Designing a minibinder for a Pseudomonas Rha family transcriptional regulator

Target sequence: MSRVNHHAGVVGVPRLAVAQYLAGREYRGGLKALSIDMGMDYDLLQAKLNPSKAQYLTPEELERFMALACNNDVLLSISKASGGVAYRPIPMNSAADKYRALSLLSGKCSEIEGFVAEALEQEGTLTGTLYPRLEKLLLEYAQIVLGIVHGAQDSARAG

Starting binder sequence: SIRILRLELEGFDIEVFVDEDDDADDEEILARLRPVLEELAEELRRAGGDDEAMKAALARVALRHPELFEYYVVARRRR

Here is the predicted structure of the unmutated complex.
């Protein structure tokens, strides 16, 4: 029997259908609250977010979904298919904002270093099966960097 | 489309996402993964309720058992 192992790893960037399903499930108040906020029937939304069904959000519905429930995984999944990295601005207005933003960056760097150290300890090298996790961590790092740049530009323009 | 294989292990809801072009049936996949998923559930139980500890536990199990990297796997505490 032939098994086809695609790029989807245990903790890699999920496919958009999986990312949408998970983001909808994690919405504050659950999927029922999301359906109300989207103005969509609950059962219909549930079917459209179910990755096992042949129903999908329309482009207009996806725009509403992203405005309400988008997270980093949804951004990574949709942008990775085109070879890009989508991000959201990180606030840089106050000193507290700036400290928090730099803490996010430092924390992600530590997470990447920890993963690489653990992988090298267990296998002595980084293997191709580990690349989906490393890729996701690096893309998340890029999102933070780009978010800081954008947030700093917004802060400079505001005043 | 994507198949979702669901298990309840040791107070955790585990979901395994399988691409439709994977020709192994659900029972084959679950039989191969079950020992690893049982180890995962135990590691998650020991991690407690802290989200960062649970992420670390998943990463450790996946590093010990590279077959988990063949699938996207999510675990969520039931209690």
């Amino acid at each position: 029997m032939s098994r086809v192992n695609h790029h989807a790893g245990v903790v890699g960037v999920p496919r958009l259908a999986v990312a949408q399903y998970l983001a909808g499930r994690e919405y504050r108040g659950g999927l029922k609250a999301l359906s109300i906020d989207m103005g969509m029937d609950y059962d219909l939304l549930q079917a459209k977010l179910n990755p096992s069904k042949a129903q999908y959000l329309t482009p207009e519905e996806l725009e509403r979904f992203m405005a309400l429930a988008c997270n980093n995984d949804v951004l990574l999944s949709i942008s990775k298919a085109s070879g890009g990295v989508a991000y959201r601005p990180i606030p840089m207005n106050s000193a507290a904002d700036k400290y928090r933003a730099l803490s996010l960056l430092s924390g992600k760097c530590s997470e990447i270093e920890g993963f690489v150290a653990e992988a090298l300890e267990q296998e002595g090298t980084l293997t191709g099966t580990l690349y989906p996790r490393l890729e996701k961590l690096l893309l998340e790092y890029a999102q933070i960097v780009l978010g800081i740049v954008h947030g700093a530009q917004d802060s400079a323009r505001a005043g | 489309s994507i198949r979702i294989l669901r298990l309840e292990l040791e107070g955790f809801d585990i979901e395994v996402f399988v691409d439709e072009d994977d020709d192994a049936d659900d029972e084959e996949i679950l039989a191969r993964l079950r020992p690893v998923l049982e180890e995962l559930a135990e590691e998650l139980r020991r991690a407690g309720g802290d989200d960062e500890a649970m992420k670390a536990a998943l990463a450790r199990v996946a590093l010990r058992h590279p077959e988990l990297f063949e699938y996207y796997v999510v675990a969520r505490r039931r209690r």

Every structure and effect described here comes from a computer model's assessment of the interface, and none has been measured.

1. What does Y72E+V74Y do to the starting binder? Prediction: it is advantageous. In a binder loop, Y72 lies against the target's V10, V11, P14 and V18. E72 keeps most of that contact and adds a salt bridge to target R15 and a hydrogen bond to its backbone. On the binder's third strand, Y74 retains the valine's contact with target L22, reaches H7 and hydrogen-bonds to E26. Both replacements find polar partners, so either may contribute. This design becomes the current lead.

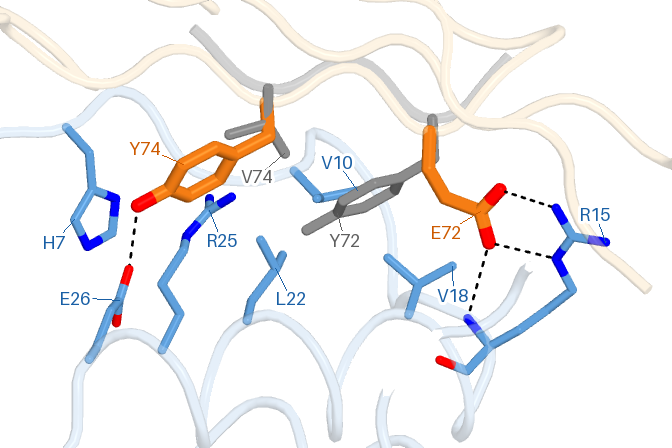
Y72E+V74Y, with old side chains in gray, new ones in orange and target residues, including R15, L22 and E26, in blue. Throughout, dashed lines are the polar contacts of just the one model drawn; the text goes by what most predictions agree on, which may be fewer bonds.

2. How does the current lead respond to F17I+E72Q? Prediction: the effect is strongly negative. The model cannot place this binder reliably, so its new contacts are unknown. The pair removes a ring on the second strand that covers target V18, Y21 and P51, along with the charge that pairs with target R15. Either loss could matter, and neither replacement is kept.

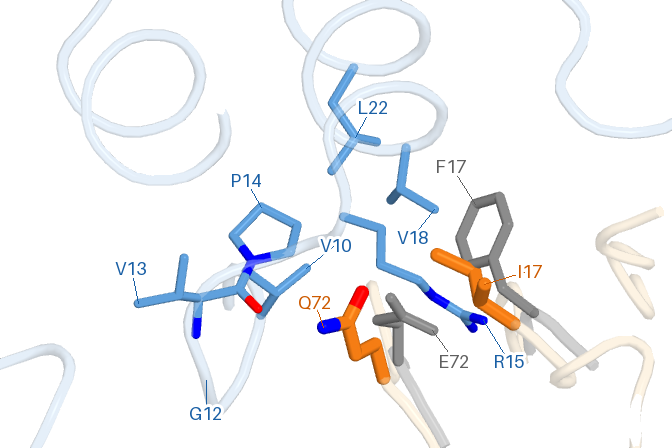
F17I+E72Q with target P14, R15, V18 and L22.

3. What about L44I+V73F? Prediction: the design ranks lower. Binder L44, in the first helix, only grazes target A8, and I44 has no consistent partner. On the third strand, F73 exchanges the valine's light contact with target G9 and V10 for contact with V11. Binder D51 also loses its hydrogen bond to target H6, and E72 leaves P14. The ring may be displacing this stretch of the target, and the pair is dropped.

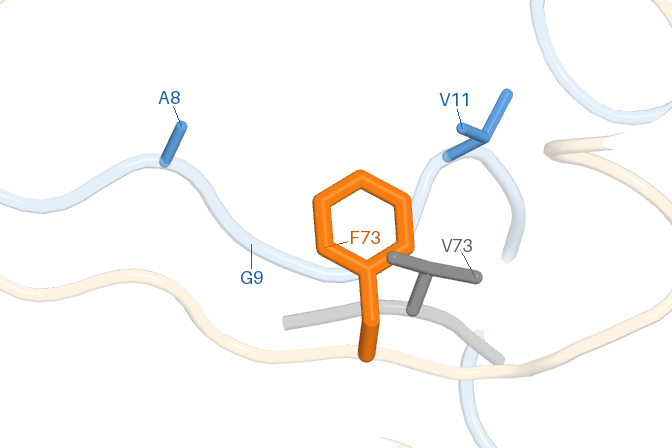
V73F with target A8, G9 and V11.

4. What follows from E15L+A75M? Prediction: it is harmful. On the binder's second strand, E15 hydrogen-bonds to target Y21 and forms a salt bridge with R25. Leucine can do neither and simply rests against R25. On the third strand, A75 shares a backbone hydrogen bond with target A8, whereas M75 only brushes H6, H7 and A8. Lost polar bonds at either site could explain the result, and the current lead stands.

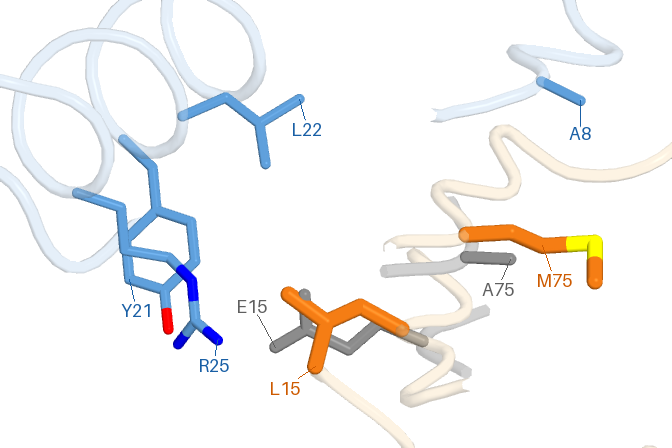
E15L+A75M with target A8, Y21, L22 and R25.

5. Where does F69L+R79Q rank? Prediction: it ranks higher. In the binder's third helix, F69 touches target V11, T129, L130, P132 and R133, while the smaller leucine keeps only V11 and T129. At the binder's tail, R79 has no regular partner and Q79 just reaches target N5. Elsewhere, binder Y74 gains target V10 and binder R76 forms a salt bridge with E26. Less bulk at 69 may let neighboring parts settle, although the replacements are not tested separately. Both are carried forward.

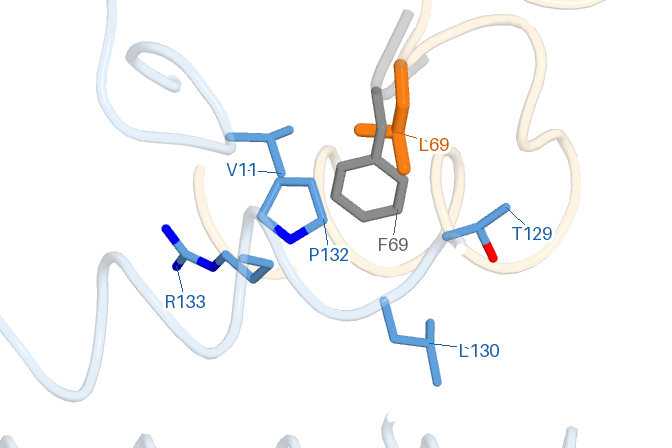
F69L with target V11, T129, L130, P132 and R133.

6. What is the effect of G49D+A59V? Prediction: it is positive. In a binder loop, G49 offers a backbone hydrogen bond to target H6, and D49 lies against that histidine instead. In the second helix, A59 hardly reaches target R133, but V59 meets both R133 and F115, plausibly filling space beside the aromatic ring. Binder K55 also gains a salt bridge with target E111, while drawing near the like-charged R133. The pair joins the current lead.

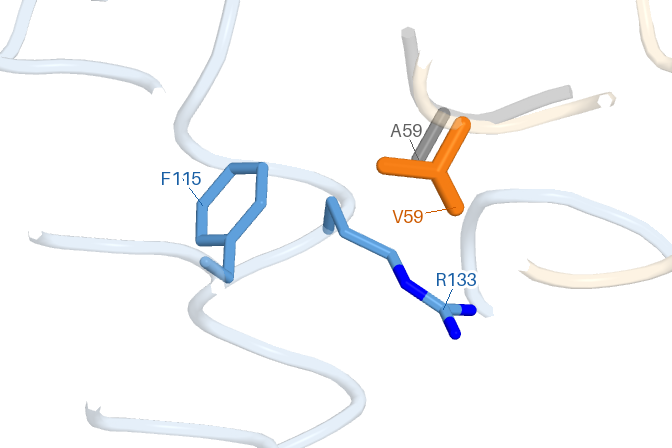
A59V with target F115 and R133.

7. How does I2M+R77F fare? Prediction: it is very damaging. On the binder's first strand, M2 keeps the isoleucine's contacts with target R15 and P51 and adds V18, but loses a backbone-to-backbone hydrogen bond with S52. On the third strand, F77 keeps the arginine's backbone bond to target H6. Binder K55 loses its salt bridge with E111. These modest shifts do not fully explain so large a drop, and both replacements are discarded.

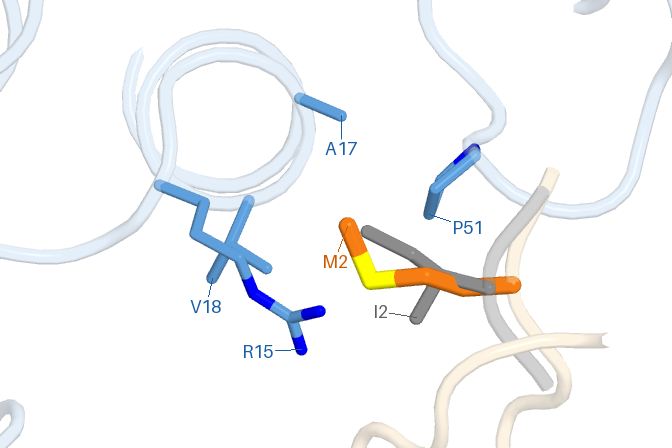
I2M with target R15, A17, V18 and P51.

8. What happens with A75S+R78E? Prediction: it is tolerated, with about the same rank. Serine is nearly as small as alanine and preserves the backbone bond from binder position 75 to target A8. Position 78, in the binder's tail, has no lasting target contact with either charge, which may be why the reversal matters little. The current lead is unchanged.

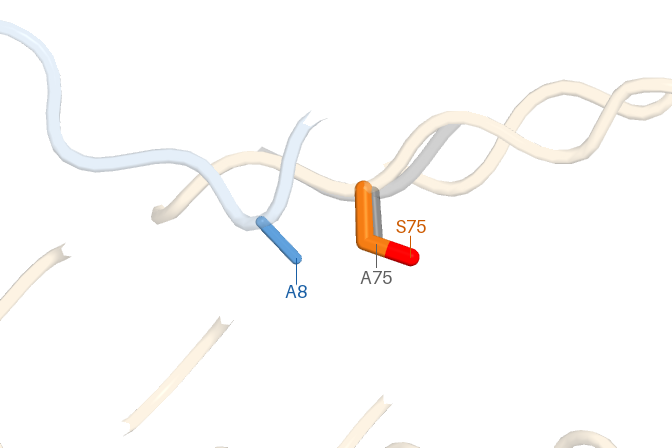
A75S with target A8.

9. And what of A75Y+R77N? Prediction: this is expected to be a much weaker binder. Y75 spreads over target H7, A8 and G9 and hydrogen-bonds to H7, but its backbone partner moves from A8 to G9. The backbone partner of binder position 77 likewise moves from H6 to H7, and binder D49 and D51 lose hold of H6. The strand pairing seems to have slipped by a residue, perhaps to accommodate the ring. The pair is set aside.

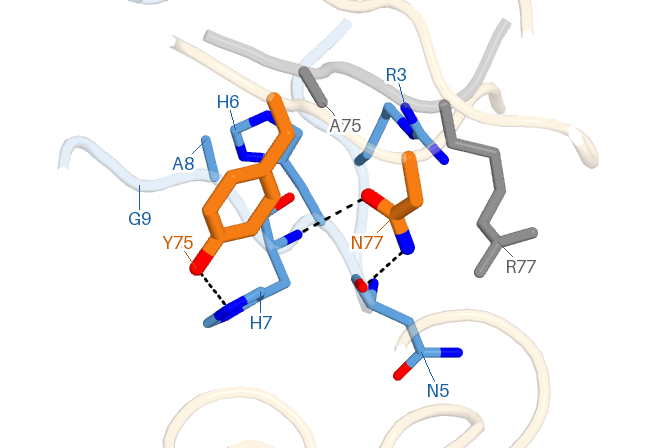
A75Y+R77N with target H6, H7, A8 and G9.

10. What does D23E+R77K bring? Prediction: it is harmless, with no clear gain. Binder position 23 sits in a loop and has no stable target contact before or after. K77 retains the positive charge and the backbone bond to target H6, and also leans against that residue, while binder Q79 loses a hydrogen bond to N5. Both replacements conserve the chemistry, which fits the outcome. Neither is adopted.

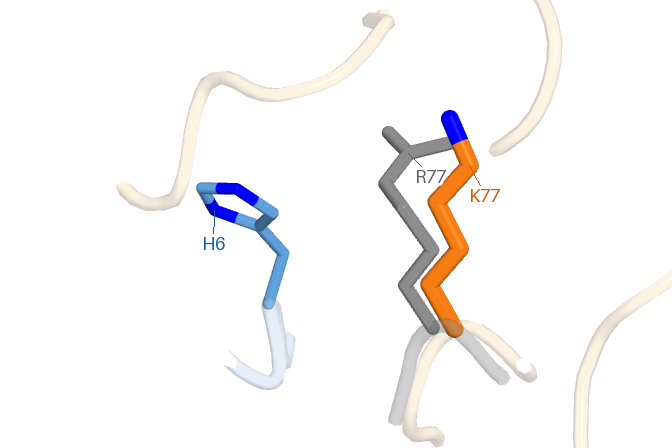
R77K with target H6.

11. How does L63W+R76Q compare? Prediction: it is expected to be a stronger binder. In the binder's second helix, L63 covers target F115, E118, A119 and L130. Tryptophan keeps these and extends along the target helix to Q122 and E123, while binder A62 and L69 gain contact with L130. On the third strand, R76 pairs with target E26 but also sits near the positive R25. Neutral Q76 gives up both and touches N5. Broader burial and relief of repulsion are each plausible causes, and this design becomes the current lead.

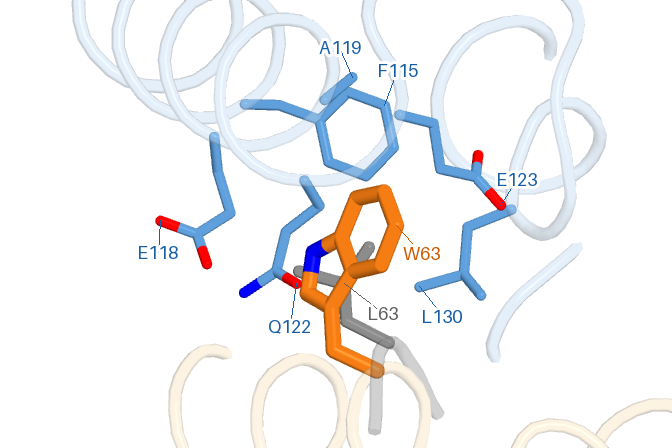
L63W with target F115, E118, A119, Q122, E123 and L130.

12. What comes of I4M+F17A? Prediction: the effect is negative. On the binder's first strand, M4 touches target Y21 and P51 just as isoleucine does. On the adjacent strand, A17 only skims R15 and V18, giving up the phenylalanine's cover of V18, Y21 and P51. Losing the ring from this hydrophobic patch is the likelier cause, consistent with step 2, though both steps include another replacement. The current lead remains.

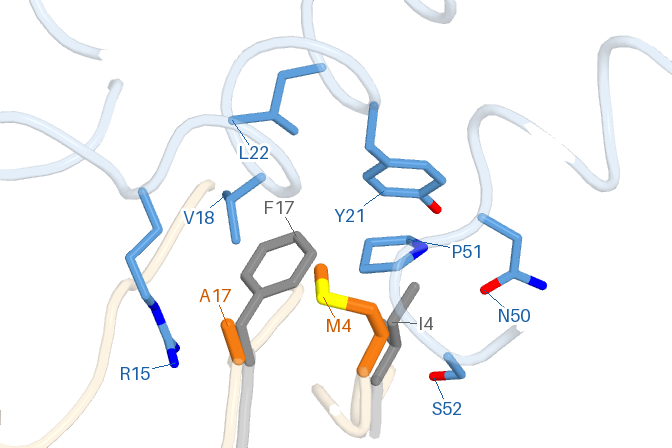
I4M+F17A with target R15, V18, Y21 and P51.

13. Where does K55F+E72Y leave the design? Prediction: it ranks far lower. In the binder's second helix, K55 touches target A8 and lies near the like-charged K108. F55 moves to G9, V11 and R133, while binder M54 loses A8 and L58 loses V10. Y72 still hydrogen-bonds to the backbone of target R15 but cannot form the salt bridge. As in step 2, removing that charge accompanies a large drop, though the ring at 55 may also disturb its neighbors. Neither replacement is retained.

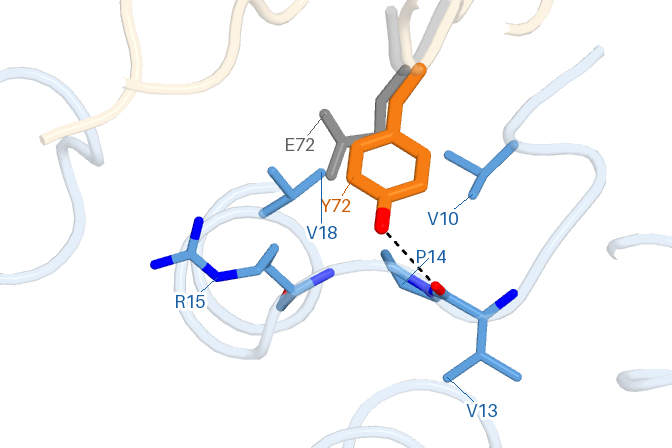
E72Y with target V10, V13, P14, R15 and V18.

14. What does R6Y+Q79L do? Prediction: it is tolerated, leaving the rank about level. On the binder's first strand, R6 hydrogen-bonds to target Y21, which Y6 only grazes. At the tail, L79 lies against target R3 and N5, where glutamine makes only slight contact with N5. Either these contacts matter little or the loss and gain offset each other. The current lead stays.

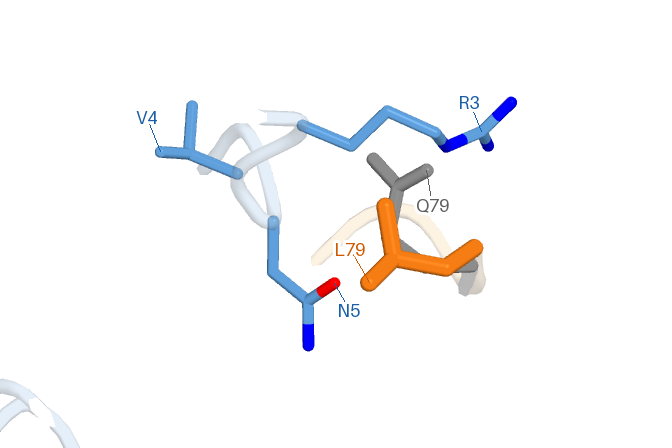
Q79L with target R3, V4 and N5.

15. What is the result of L69F+R77E? Prediction: it is damaging. Binder F69 touches target V11 and L130, as leucine does, and E77 keeps the backbone bond to H6 while also resting against it. Binder L58, however, loses target V10. The contacts explain little here. A preference for leucine at 69 would agree with step 5, but the charge reversal at 77 could also be responsible. The pair is not carried forward.

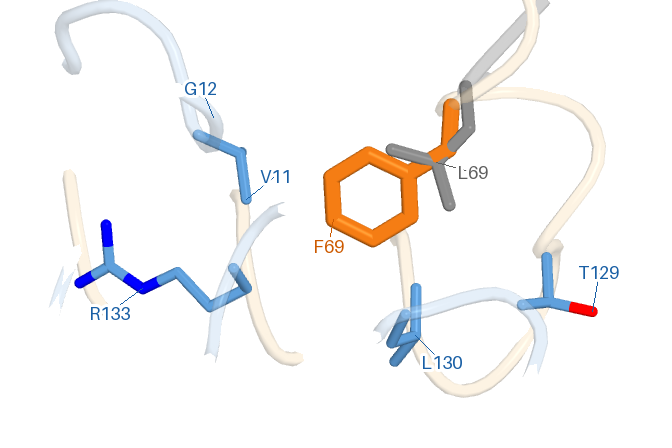
L69F with target V11, T129, L130 and R133.

16. How about L69F+Y74V? Prediction: it is very harmful. Binder F69 again touches target V11 and L130. V74 keeps only target L22, surrendering the tyrosine's contacts with H7, G9 and V10 and its hydrogen bond to E26. Binder M54 and L58 also lose A8 and V10. Since step 15 shares L69F and falls less, tyrosine at 74 probably matters, perhaps by holding the target's N-terminal segment against the helix that carries L22 and E26. The current lead is kept.

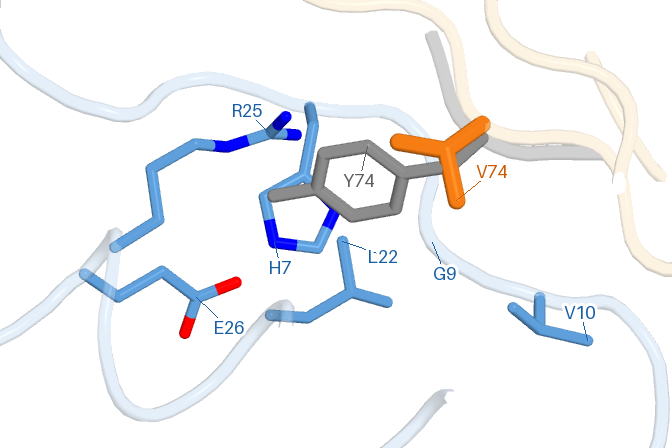
Y74V with target H7, G9, V10, L22 and E26.

17. What happens with D49G+W63L? Prediction: the design ranks lower. Binder G49 recovers its backbone bond to target H6 in place of the aspartate's contact. L63 still covers target F115, E118, A119 and L130 but falls short of Q122 and E123, and binder A62 loses L130. This fits a benefit from tryptophan in step 11, although D49 may share the credit. Neither reversion is accepted.

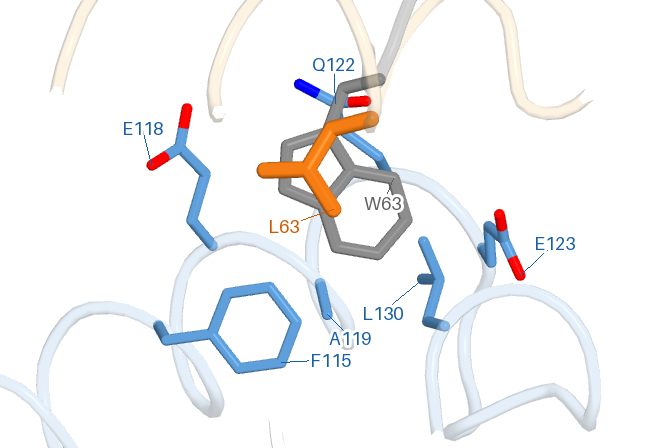
W63L with target F115, E118, A119, Q122, E123 and L130.

The best design is the one from step 11, which carries G49D+A59V+L63W+F69L+Y72E+V74Y+R76Q+R79Q and is predicted to rank far above the start, with a confidently modelled interface.

Final binder sequence: SIRILRLELEGFDIEVFVDEDDDADDEEILARLRPVLEELAEELRRAGDDDEAMKAALVRVAWRHPELLEYEVYAQRRQ

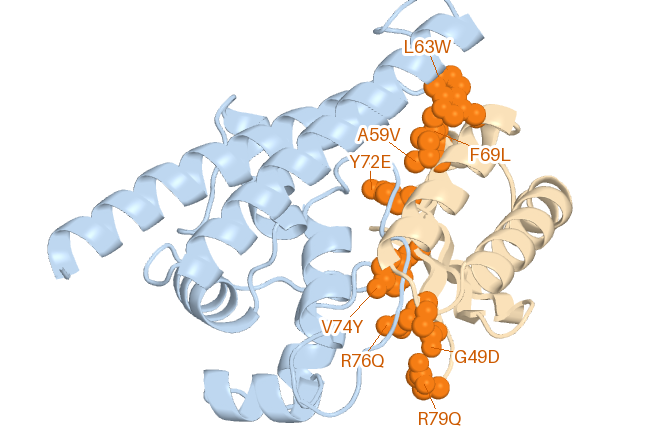
The final complex, with the target in pale blue, the binder in pale orange and side chains that differ from the start as orange spheres.

So what does this target want from a binder? With the caution that every replacement is tested in a pair, the predictions favor a hydrophobic face of binder I2, I4 and F17 over target V18, Y21 and P51, with the ring at 17 preserved. Around it they favor acidic side chains that answer the target's arginines: E72 and D19 at R15, and E15 at R25.

Along the target's N-terminal segment, they favor tyrosine at binder position 74, spanning H7, V10, L22 and E26, with valine at 73, a small residue at 75 and arginine or lysine at 77, whose backbone pairs with H6. Around target F115 and L130, they favor valine at 59, a broad aromatic side chain at 63 and leucine at 69. Binder positions 6, 23, 78 and 79 appear more permissive.

The predictions weigh against removing the acids at 15 and 72, shrinking 17 or 74, putting methionine at 2, and adding rings at 55, 69, 73, 75 or 77. Added bulk appears to help where it extends an existing contact and leaves the neighboring hydrogen bonds in place.